# Editing an antibody Fv against a DNA repair methyltransferase

The target is bacterial methylated-DNA--[protein]-cysteine S-methyltransferase.

Target sequence: MSNFYKEVYKVTKKIPKGKISTYGRIAVILGKPRAARAVGYALHVSKDDTIPWQRVINSKGQISFKGDTVRYLLQKEILSSEGIEFDENNTVDLKKYGWP

Starting heavy and light chains, each numbered sequentially: VH: QVQLVQSGAEVKKPGASVKVSCKASGYTFTNSLMNWVRQAPGQGLEWMGWINPYSGRTNYAQKVQGRVTMTADTSTSTAYMDLRSLRSDDTAVYYCARLSKGEGGPLYLVWGQGTTVTVSS VL: DIVMTQTPLSLSVTPGQPASISCKSSQSLLNSDVSSALYWYLQKPGQPPQLLIYKASNRASGVPDRFSGSGSGTDFTLKISRVEAEDVGIYYCMQMVLLRLTFGQGTKVEIK

The two are predicted to dock like this:
């Protein structure tokens, strides 16, 4: 599992500013298509403050809200500053902004 | 490790301006907000606002709106707080404070050492 | 902005006795859980504030287990089960709902 976390962090670091990926897409890239929840957990427990955790959202194109209002708003603010547009339902166009 | 190192103490006269710097290291400067908080002698903590260092977007506390300008220089990873038209009640310790992911992912403030600004005639 | 009200503002405690500090917020925001944005800080003399509790009830790394936070909605409590000399200072609750921060007035804890 430690190697899986390192792989999640390596892929996440490749996501360019102004682009996003999803937990499921990262899981597919790593050859573990059923591991989307494990990707989310790896990012949650990361100790490396250089990982662009903000660039990973859910497959609905939405920031995943898990009862943490501050994290939700921070992620939205940072992504918006990177040029990501949210529609009136707080949804991002995954075709326009998706990476890879 | 995250470090926030602030500029040295300042003594100013009423009506002048002060610009406090906060040099950041140990994280991606553009991936979080930089807050400024002040504390007058014997008083509590007062939030002044934040800056998004990438976009330059700011959010100021109502009490200082119109007198404060926050800026950031991404090439030096340094945030600045400029307070104008100083009054004696602006005498305080000024802190920069960065939102941190923290161990295990929680968000909380990591504080600089503080900068004493004294405004006296 | 949300007003945070602490009681008491000053507390004088015999070493080894418990202490309790209350923090009340003036409002809950629509769809917000204030507990997810509620923090406790200790400011020791001459130092910047240091984090004790995040998300109302979670101890920060290195914080002794004699500190505990509780509460939800608009009412929150910090408890120190046995006050020690190193615990003196000013305790602040803080909220950052909508990424705008407000602090309680502070509670000065002294040893008598």
């Amino acid at each position: 599992m430690s190697n899986f976390y390192k792989e999640v962090y390596k892929v996440t670091k490749k996501i360019p500013k102004g682009k996003i990926s999803t937990y499921g897409r990262i899981a597919v890239i790593l050859g573990k298509p059923r591991a989307a929840r494990a990707v989310g957990y790896a990012l949650h427990v990361s100790k490396d403050d250089t990982i662009p955790w903000q660039r990973v959202i859910n497959s609905k194109g939405q920031i995943s809200f898990k009862g943490d209002t501050v994290r939700y708003l921070l992620q939205k603010e940072i992504l918006s500053s990177e040029g990501i547009e949210f529609d009136e339902n707080n949804t991002v166009d995954l075709k326009k902004y998706g990476w890879p | 490790q995250v470090q926030l190192v602030q500029s040295g103490a300042e003594v100013k006269k009423p009506g002048a301006s002060v610009k406090v710097s906060c040099k950041a290291s140990g994280y991606t400067f553009t991936n979080s907000l930089m807050n400024w908080v002040r504390q007058a002698p014997g008083q509590g903590l007062e939030w002044m606002g934040w800056i998004n260092p990438y976009s330059g977007r700011t959010n100021y506390a109502q009490k200082v709106q119109g007198r404060v300008t926050m800026t950031a220089d991404t090439s030096t990873s340094t945030a600045y707080m400029d307070l104008r038209s100083l009054r004696s009640d602006d005498t305080a310790v000024y802190y920069c404070a960065r939102l941190s992911k923290g161990e295990g992912g929680p968000l909380y403030l990591v504080w600089g050492q503080g900068t004493t600004v004294t405004v006296s005639s | 902005d949300i007003v945070m009200t602490q009681t008491p503002l000053s507390l004088s405690v015999t070493p080894g006795q418990p202490a309790s500090i209350s923090c009340k917020s003036s409002q809950s925001l629509l769809n917000s859980d204030v507990s997810s944005a509620l923090y406790w800080y200790l400011q020791k003399p001459g130092q910047p504030p240091q984090l004790l509790i995040y998300k109302a009830s979670n101890r920060a790394s290195g914080v002794p287990d004699r500190f505990s936070g509780s509460g939800s909605g608009t009412d929150f409590t910090l408890k120190i089960s046995r006050v020690e000399a190193e615990d003196v200072g000013i305790y602040y609750c803080m909220q950052m709902v909508l990424l705008r921060l407000t602090f309680g007035q502070g509670t000065k804890v002294e040893i008598k």

Every structure here is computed, and every binding outcome is judged from those structures rather than measured.

## Heavy S32T/light V97P

Heavy S32 grazes target I78, while light V97 has no steady contact. Are heavy S32T/light V97P together positive, negative or null for affinity?

Positive, the prediction says. Heavy T32 brushes target L74 as well as I78, and light P97 still has no steady partner. Threonine's extra methyl may suit these aliphatic residues, or proline may stiffen its loop, but neither edit is tested alone. This mutant becomes the baseline, the design on which further edits are made and against which they are judged.

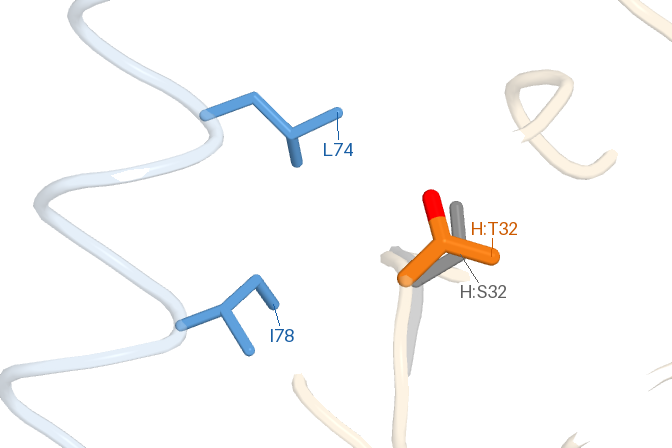
Heavy S32T beside target L74 and I78, with the old side chain gray, the new one orange and target residues blue. In every panel, a dashed line is a polar contact in that particular model; the text goes by what most predictions agree on, which may be fewer bonds.

## Heavy K101N

Heavy K101, in CDR-H3, hydrogen-bonds to the backbone of target S46 and rests against W53. Is K101N affinity-enhancing, affinity-reducing or affinity-neutral?

Affinity-neutral, as modelled. The asparagine keeps the contact with target W53, meets D49 and hydrogen-bonds to the D49 backbone. Exchanging backbone partners appears to be an even trade, and the baseline stays.

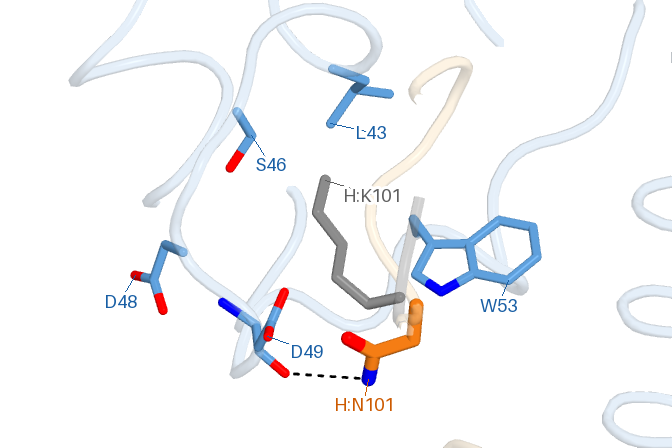
Heavy K101N with target S46, D49 and W53.

## Heavy T32S/light N31Q

Heavy T32 lightly touches target L74 and I78, and light N31 has no stable partner. Is the Fv a worse binder than the baseline after heavy T32S/light N31Q?

Yes, it is predicted to bind worse, so neither edit is kept. Light Q31 lies against target D68 and hydrogen-bonds to the T69 backbone, and light D33 gains contact with target G67. Heavy S32 grazes only target I78. Losing the threonine methyl may outweigh the additions, although the glutamine could carry its own cost.

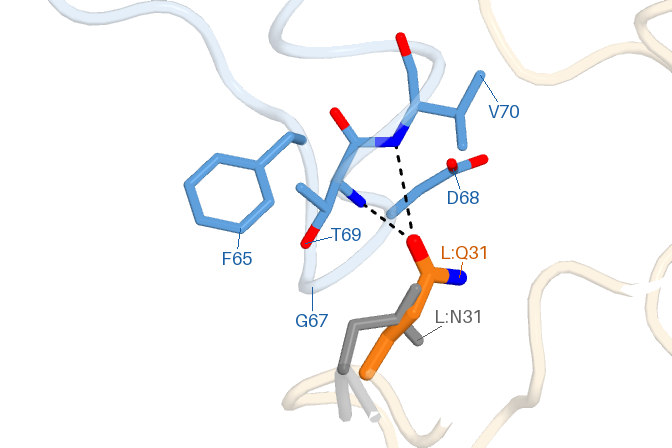
Light N31Q with target G67, D68 and T69.

## Heavy L33I

Heavy L33 sits against target L74 and I78, on a helix. How does L33I rate for affinity: positive, negative or null?

Null, by prediction, and leucine stays. Isoleucine retains target L74 but gives up I78, suggesting that hydrophobic contact with L74 is enough here.

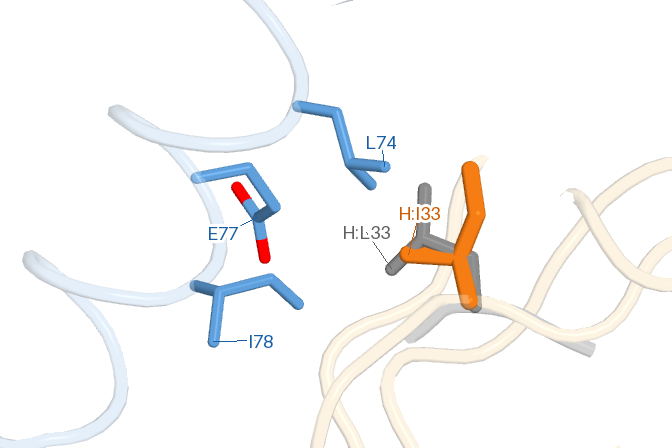
Heavy L33I with target L74, E77 and I78.

## Heavy N31F

Heavy N31, in CDR-H1, hydrogen-bonds to target Q54. Does N31F enhance affinity, reduce it or leave it alone?

It enhances predicted affinity and joins the baseline. Phenylalanine nestles against target T50, I51, P52, Q54 and R55, while its backbone hydrogen-bonds to W53. Heavy T28 gains a backbone-to-backbone hydrogen bond with target D49. Heavy Y54 gains a hydrogen bond to target K17 but loses contact with E82. The broad ring probably buries more of the target loop than asparagine can, and may help align the backbones.

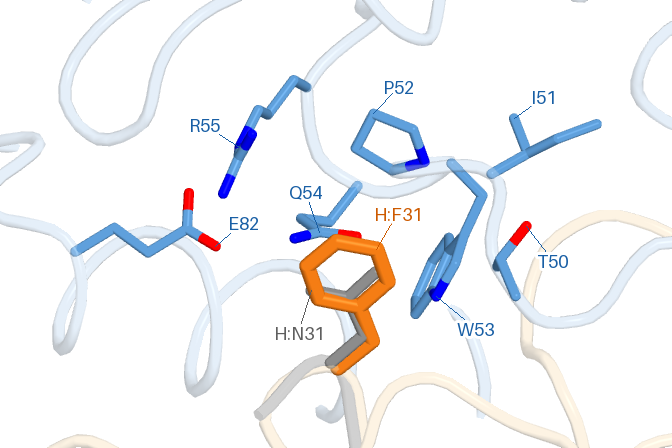
Heavy N31F with the target loop from T50 to R55.

## Heavy N52E

Heavy N52, in CDR-H2, hydrogen-bonds to target E77 and S81. Does N52E make a worse binder than the baseline?

Yes, it is predicted to bind far worse and is dropped. The mutant cannot be placed reliably on the target, so its contacts are unknown. A likely cause is that glutamate lacks the amide's hydrogen-bond donor and brings a negative charge toward target E77.

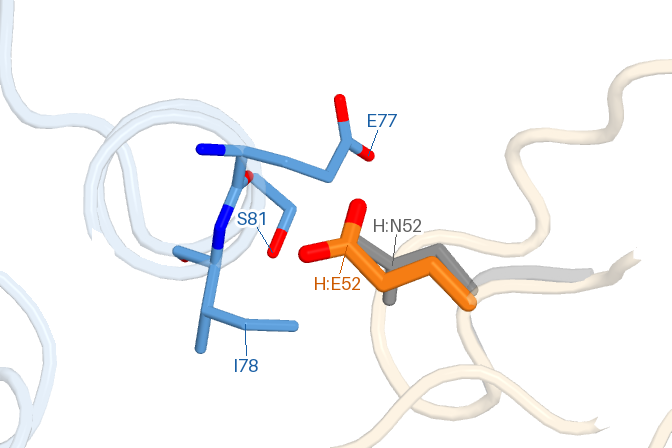
Heavy N52E, laid onto the earlier design's pose, with target E77, I78 and S81.

## Heavy G102R

The backbone of heavy G102 hydrogen-bonds to target R71. Is G102R positive, negative or null for affinity?

The expected effect is null, and glycine stays. Arginine hydrogen-bonds to the backbone of target S46 instead. Light D33 gains a hydrogen bond to the target T69 backbone, while heavy L107 loses contact with target R71. The gains and losses plausibly cancel.

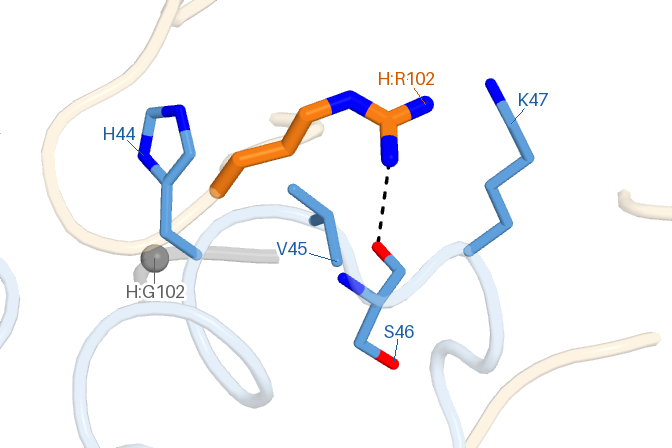
Heavy G102R with target H44 to K47, the old binder laid onto the new pose.

## Heavy N52D/G102R

Heavy N52 hydrogen-bonds to target E77 and S81, and the heavy G102 backbone to target R71. Which category fits N52D/G102R: affinity-enhancing, affinity-reducing or affinity-neutral?

Strongly affinity-reducing in the prediction, so the pair is discarded. The Fv adopts a different pose, where heavy D52 forms a salt bridge with target R71 and heavy R102 has no steady contact. Since G102R alone changes little, suspicion falls on the aspartate, which target E77 would repel in the original pose.

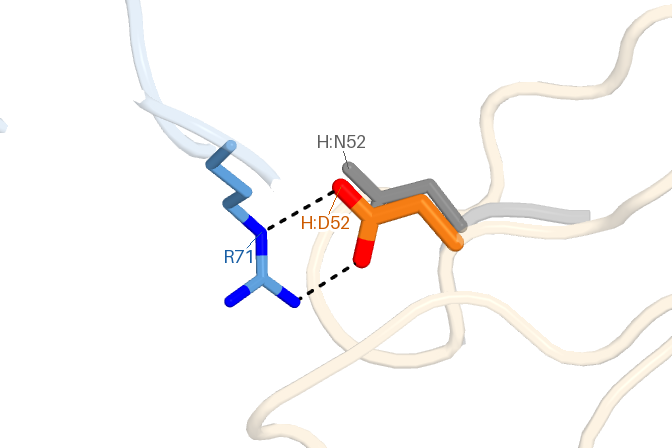
Heavy N52D with target R71, the old binder laid onto the new pose.

## Heavy F31T/S100Y

Heavy F31 covers the target loop from T50 to R55, and heavy S100 just reaches target L74. Does the F31T/S100Y mutant bind worse than the baseline?

Yes, far worse as computed, and the baseline stands. Heavy T31 merely skims target I78, and heavy T28 loses its backbone bond with target D49. Heavy Y100 meets target D49 and hydrogen-bonds to the K47 backbone. Losing the phenylalanine's contacts is the likely cost, though the bulky tyrosine may contribute.

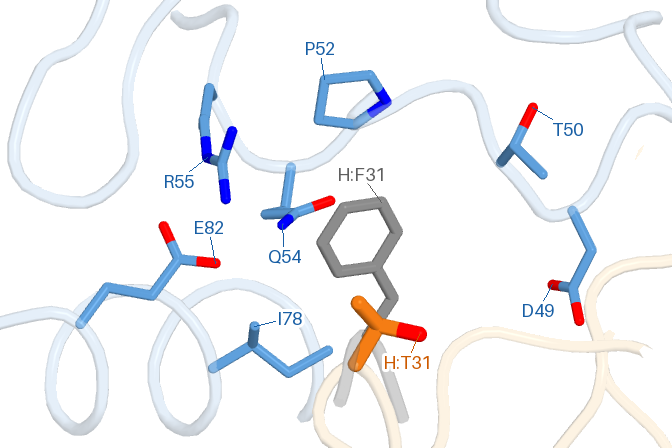
Heavy F31T with target T50, P52, Q54, R55 and I78.

## Heavy L33V

In the current baseline, heavy L33 leans on target L74. Would you rate L33V positive, negative or null for affinity?

Null, as modelled, so leucine remains. The shorter valine still reaches target L74. Together with the isoleucine mutant, this suggests that the exact shape of the aliphatic side chain matters little.

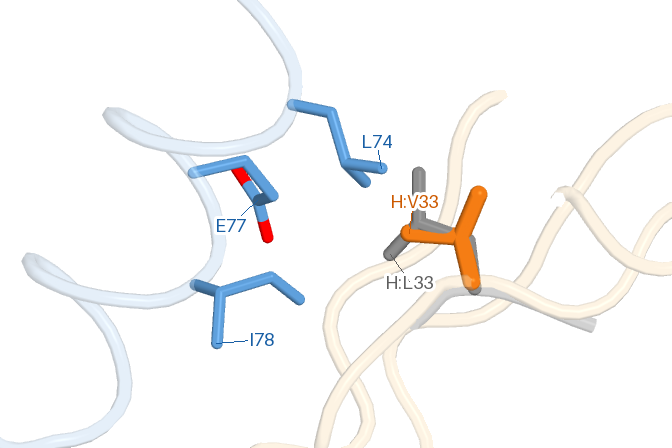
Heavy L33V with target L74, E77 and I78.

## Heavy T32R

Heavy T32 makes only glancing contact with target L74 and I78. Is T32R enhancing, reducing or neutral for affinity?

It sharply reduces predicted affinity and is not kept. Arginine forms a salt bridge with target D49 and lies against W53, but heavy L99 loses its contact with target L74. The long, charged side chain may disturb hydrophobic packing that is worth more than the new salt bridge.

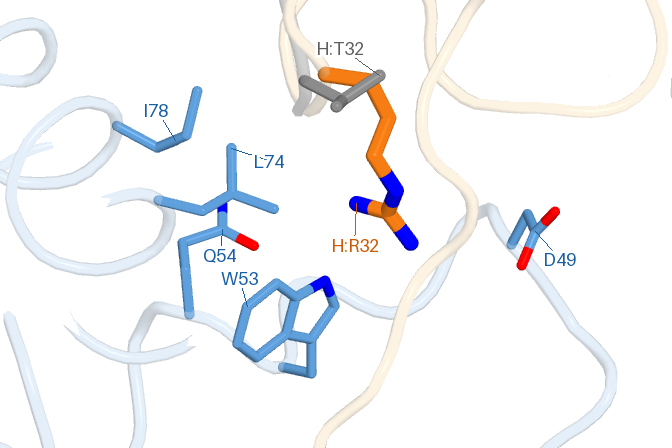
Heavy T32R with target D49, W53, L74 and I78.

## Light D33N

Light D33, in CDR-L1, grazes target T69. Is binding worse after D33N than in the baseline?

No, it is predicted to be about the same, and aspartate stays. Asparagine brushes target G67 and D68. With such marginal contacts, the negative charge probably contributes little.

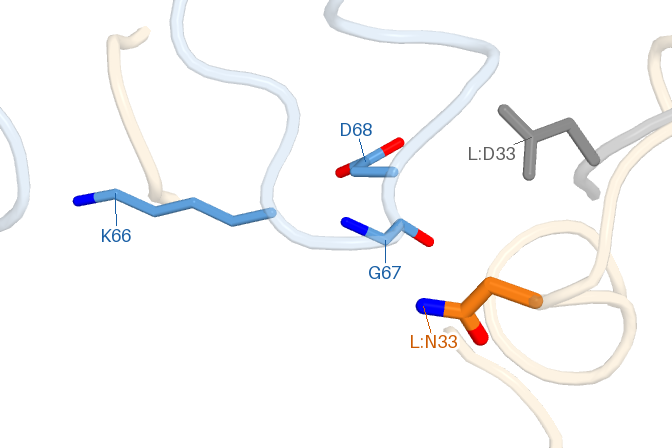
Light D33N with target K66, G67 and D68, the old binder laid onto the new pose.

## Light D33K/L99F

Light D33 skims target T69, while light L99 rests on target L73 and L74. Is D33K/L99F positive, negative or null for affinity?

Strongly negative, by prediction, so both edits are dropped. Lysine still only skims target T69, and phenylalanine touches target V70 as well as L73 and L74. These contacts do not explain the loss. The ring may fit the helix poorly, or the positive charge may be unfavorable, but the pair cannot distinguish the two.

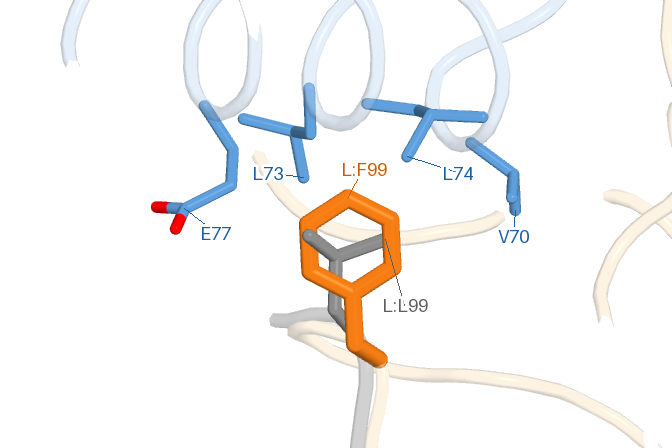
Light L99F with target V70, L73 and L74.

## Heavy N52D

Heavy N52 hydrogen-bonds to target E77 and S81. On its own, is N52D affinity-enhancing, affinity-reducing or affinity-neutral?

Affinity-reducing by a large computed margin, and asparagine stays. The pose again changes, with the aspartate forming a salt bridge to target R71, so this effect does not require heavy G102R. Aspartate is nearly the size of asparagine yet fares badly, as glutamate does. That points to the negative charge and missing donor beside target E77 rather than to length.

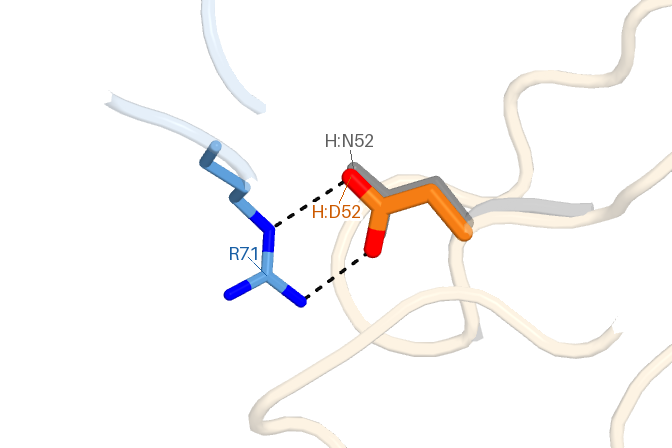
Heavy N52D with target R71, the old binder superimposed on the new pose.

## Light A37V

Light A37 only just reaches target V70. Does A37V leave the Fv a worse binder than the baseline?

No, modelled binding is about the same, and alanine is retained. Valine makes fuller contact with target V70, but the added hydrophobic burial is apparently too small to matter.

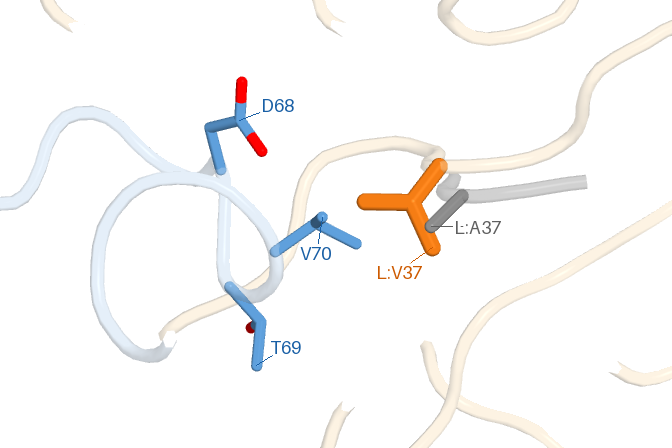
Light A37V with target D68, T69 and V70.

## Heavy Y54N

Heavy Y54, in CDR-H2, lies against target K17 and S81 and hydrogen-bonds to K17. How does Y54N rate for affinity: positive, negative or null?

Positive, as predicted, and the edit enters the baseline. Asparagine keeps a hydrogen bond to target K17 and adds bonds to the side chain and backbone of S81. A compact amide that both donates and accepts probably suits this polar patch better than a large ring.

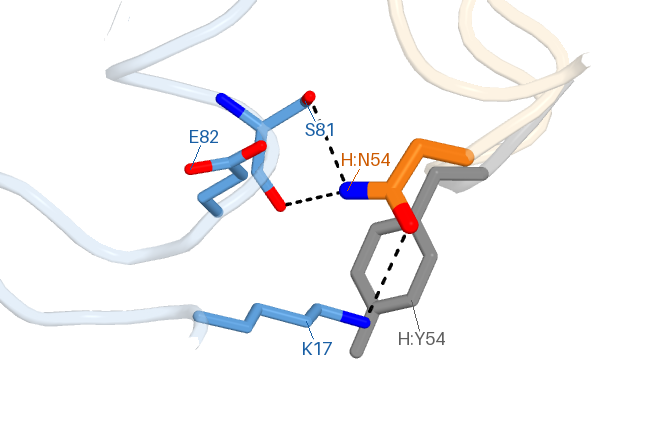
Heavy Y54N with target K17, S81 and E82.

## Heavy N31F/S32T/Y54N with light V97P

The best design overall carries these edits. It is predicted to bind far better than the starting Fv, and its interface is modelled with confidence.

Final sequence: VH: QVQLVQSGAEVKKPGASVKVSCKASGYTFTFTLMNWVRQAPGQGLEWMGWINPNSGRTNYAQKVQGRVTMTADTSTSTAYMDLRSLRSDDTAVYYCARLSKGEGGPLYLVWGQGTTVTVSS VL: DIVMTQTPLSLSVTPGQPASISCKSSQSLLNSDVSSALYWYLQKPGQPPQLLIYKASNRASGVPDRFSGSGSGTDFTLKISRVEAEDVGIYYCMQMPLLRLTFGQGTKVEIK

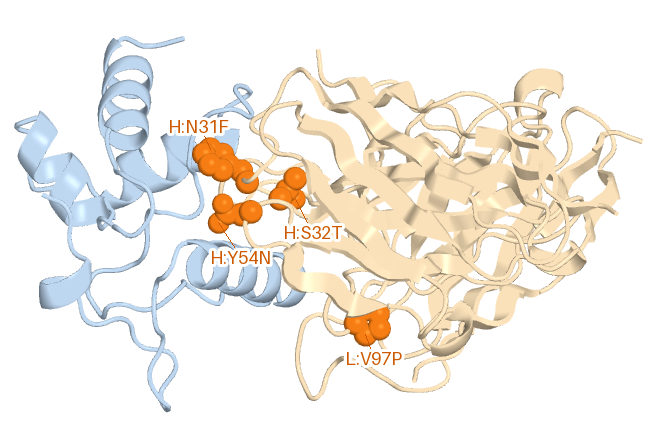
The whole final complex, with the target pale blue, the binder pale orange and side chains that differ from the start as orange spheres.

The predictions favor phenylalanine at heavy 31 to cover the target loop from T50 to R55, with heavy Y27, T28 and R98 engaging neighboring target D49. They favor neutral amides at heavy 52 and 54 for hydrogen bonds to the polar patch of target K17, E77 and S81.

The hydrophobic helix face at target V70, L73 and L74 is met by heavy L33, L99 and L107 and light M96 and L99. Leucine, isoleucine and valine all serve at heavy 33. Heavy 32 appears to need a small residue, with threonine the tentative choice. Modelled salt bridges join heavy R57, R98 and E103 to target E77, D49 and R71 respectively, and light K55 to target D68, though no mutant tests them.

The predictions argue against an acid at heavy 52, arginine at heavy 32, and the pairs heavy F31T/S100Y and light D33K/L99F. They favor preserving the hydrophobic packing and amide hydrogen bonds over gaining a salt bridge at their expense.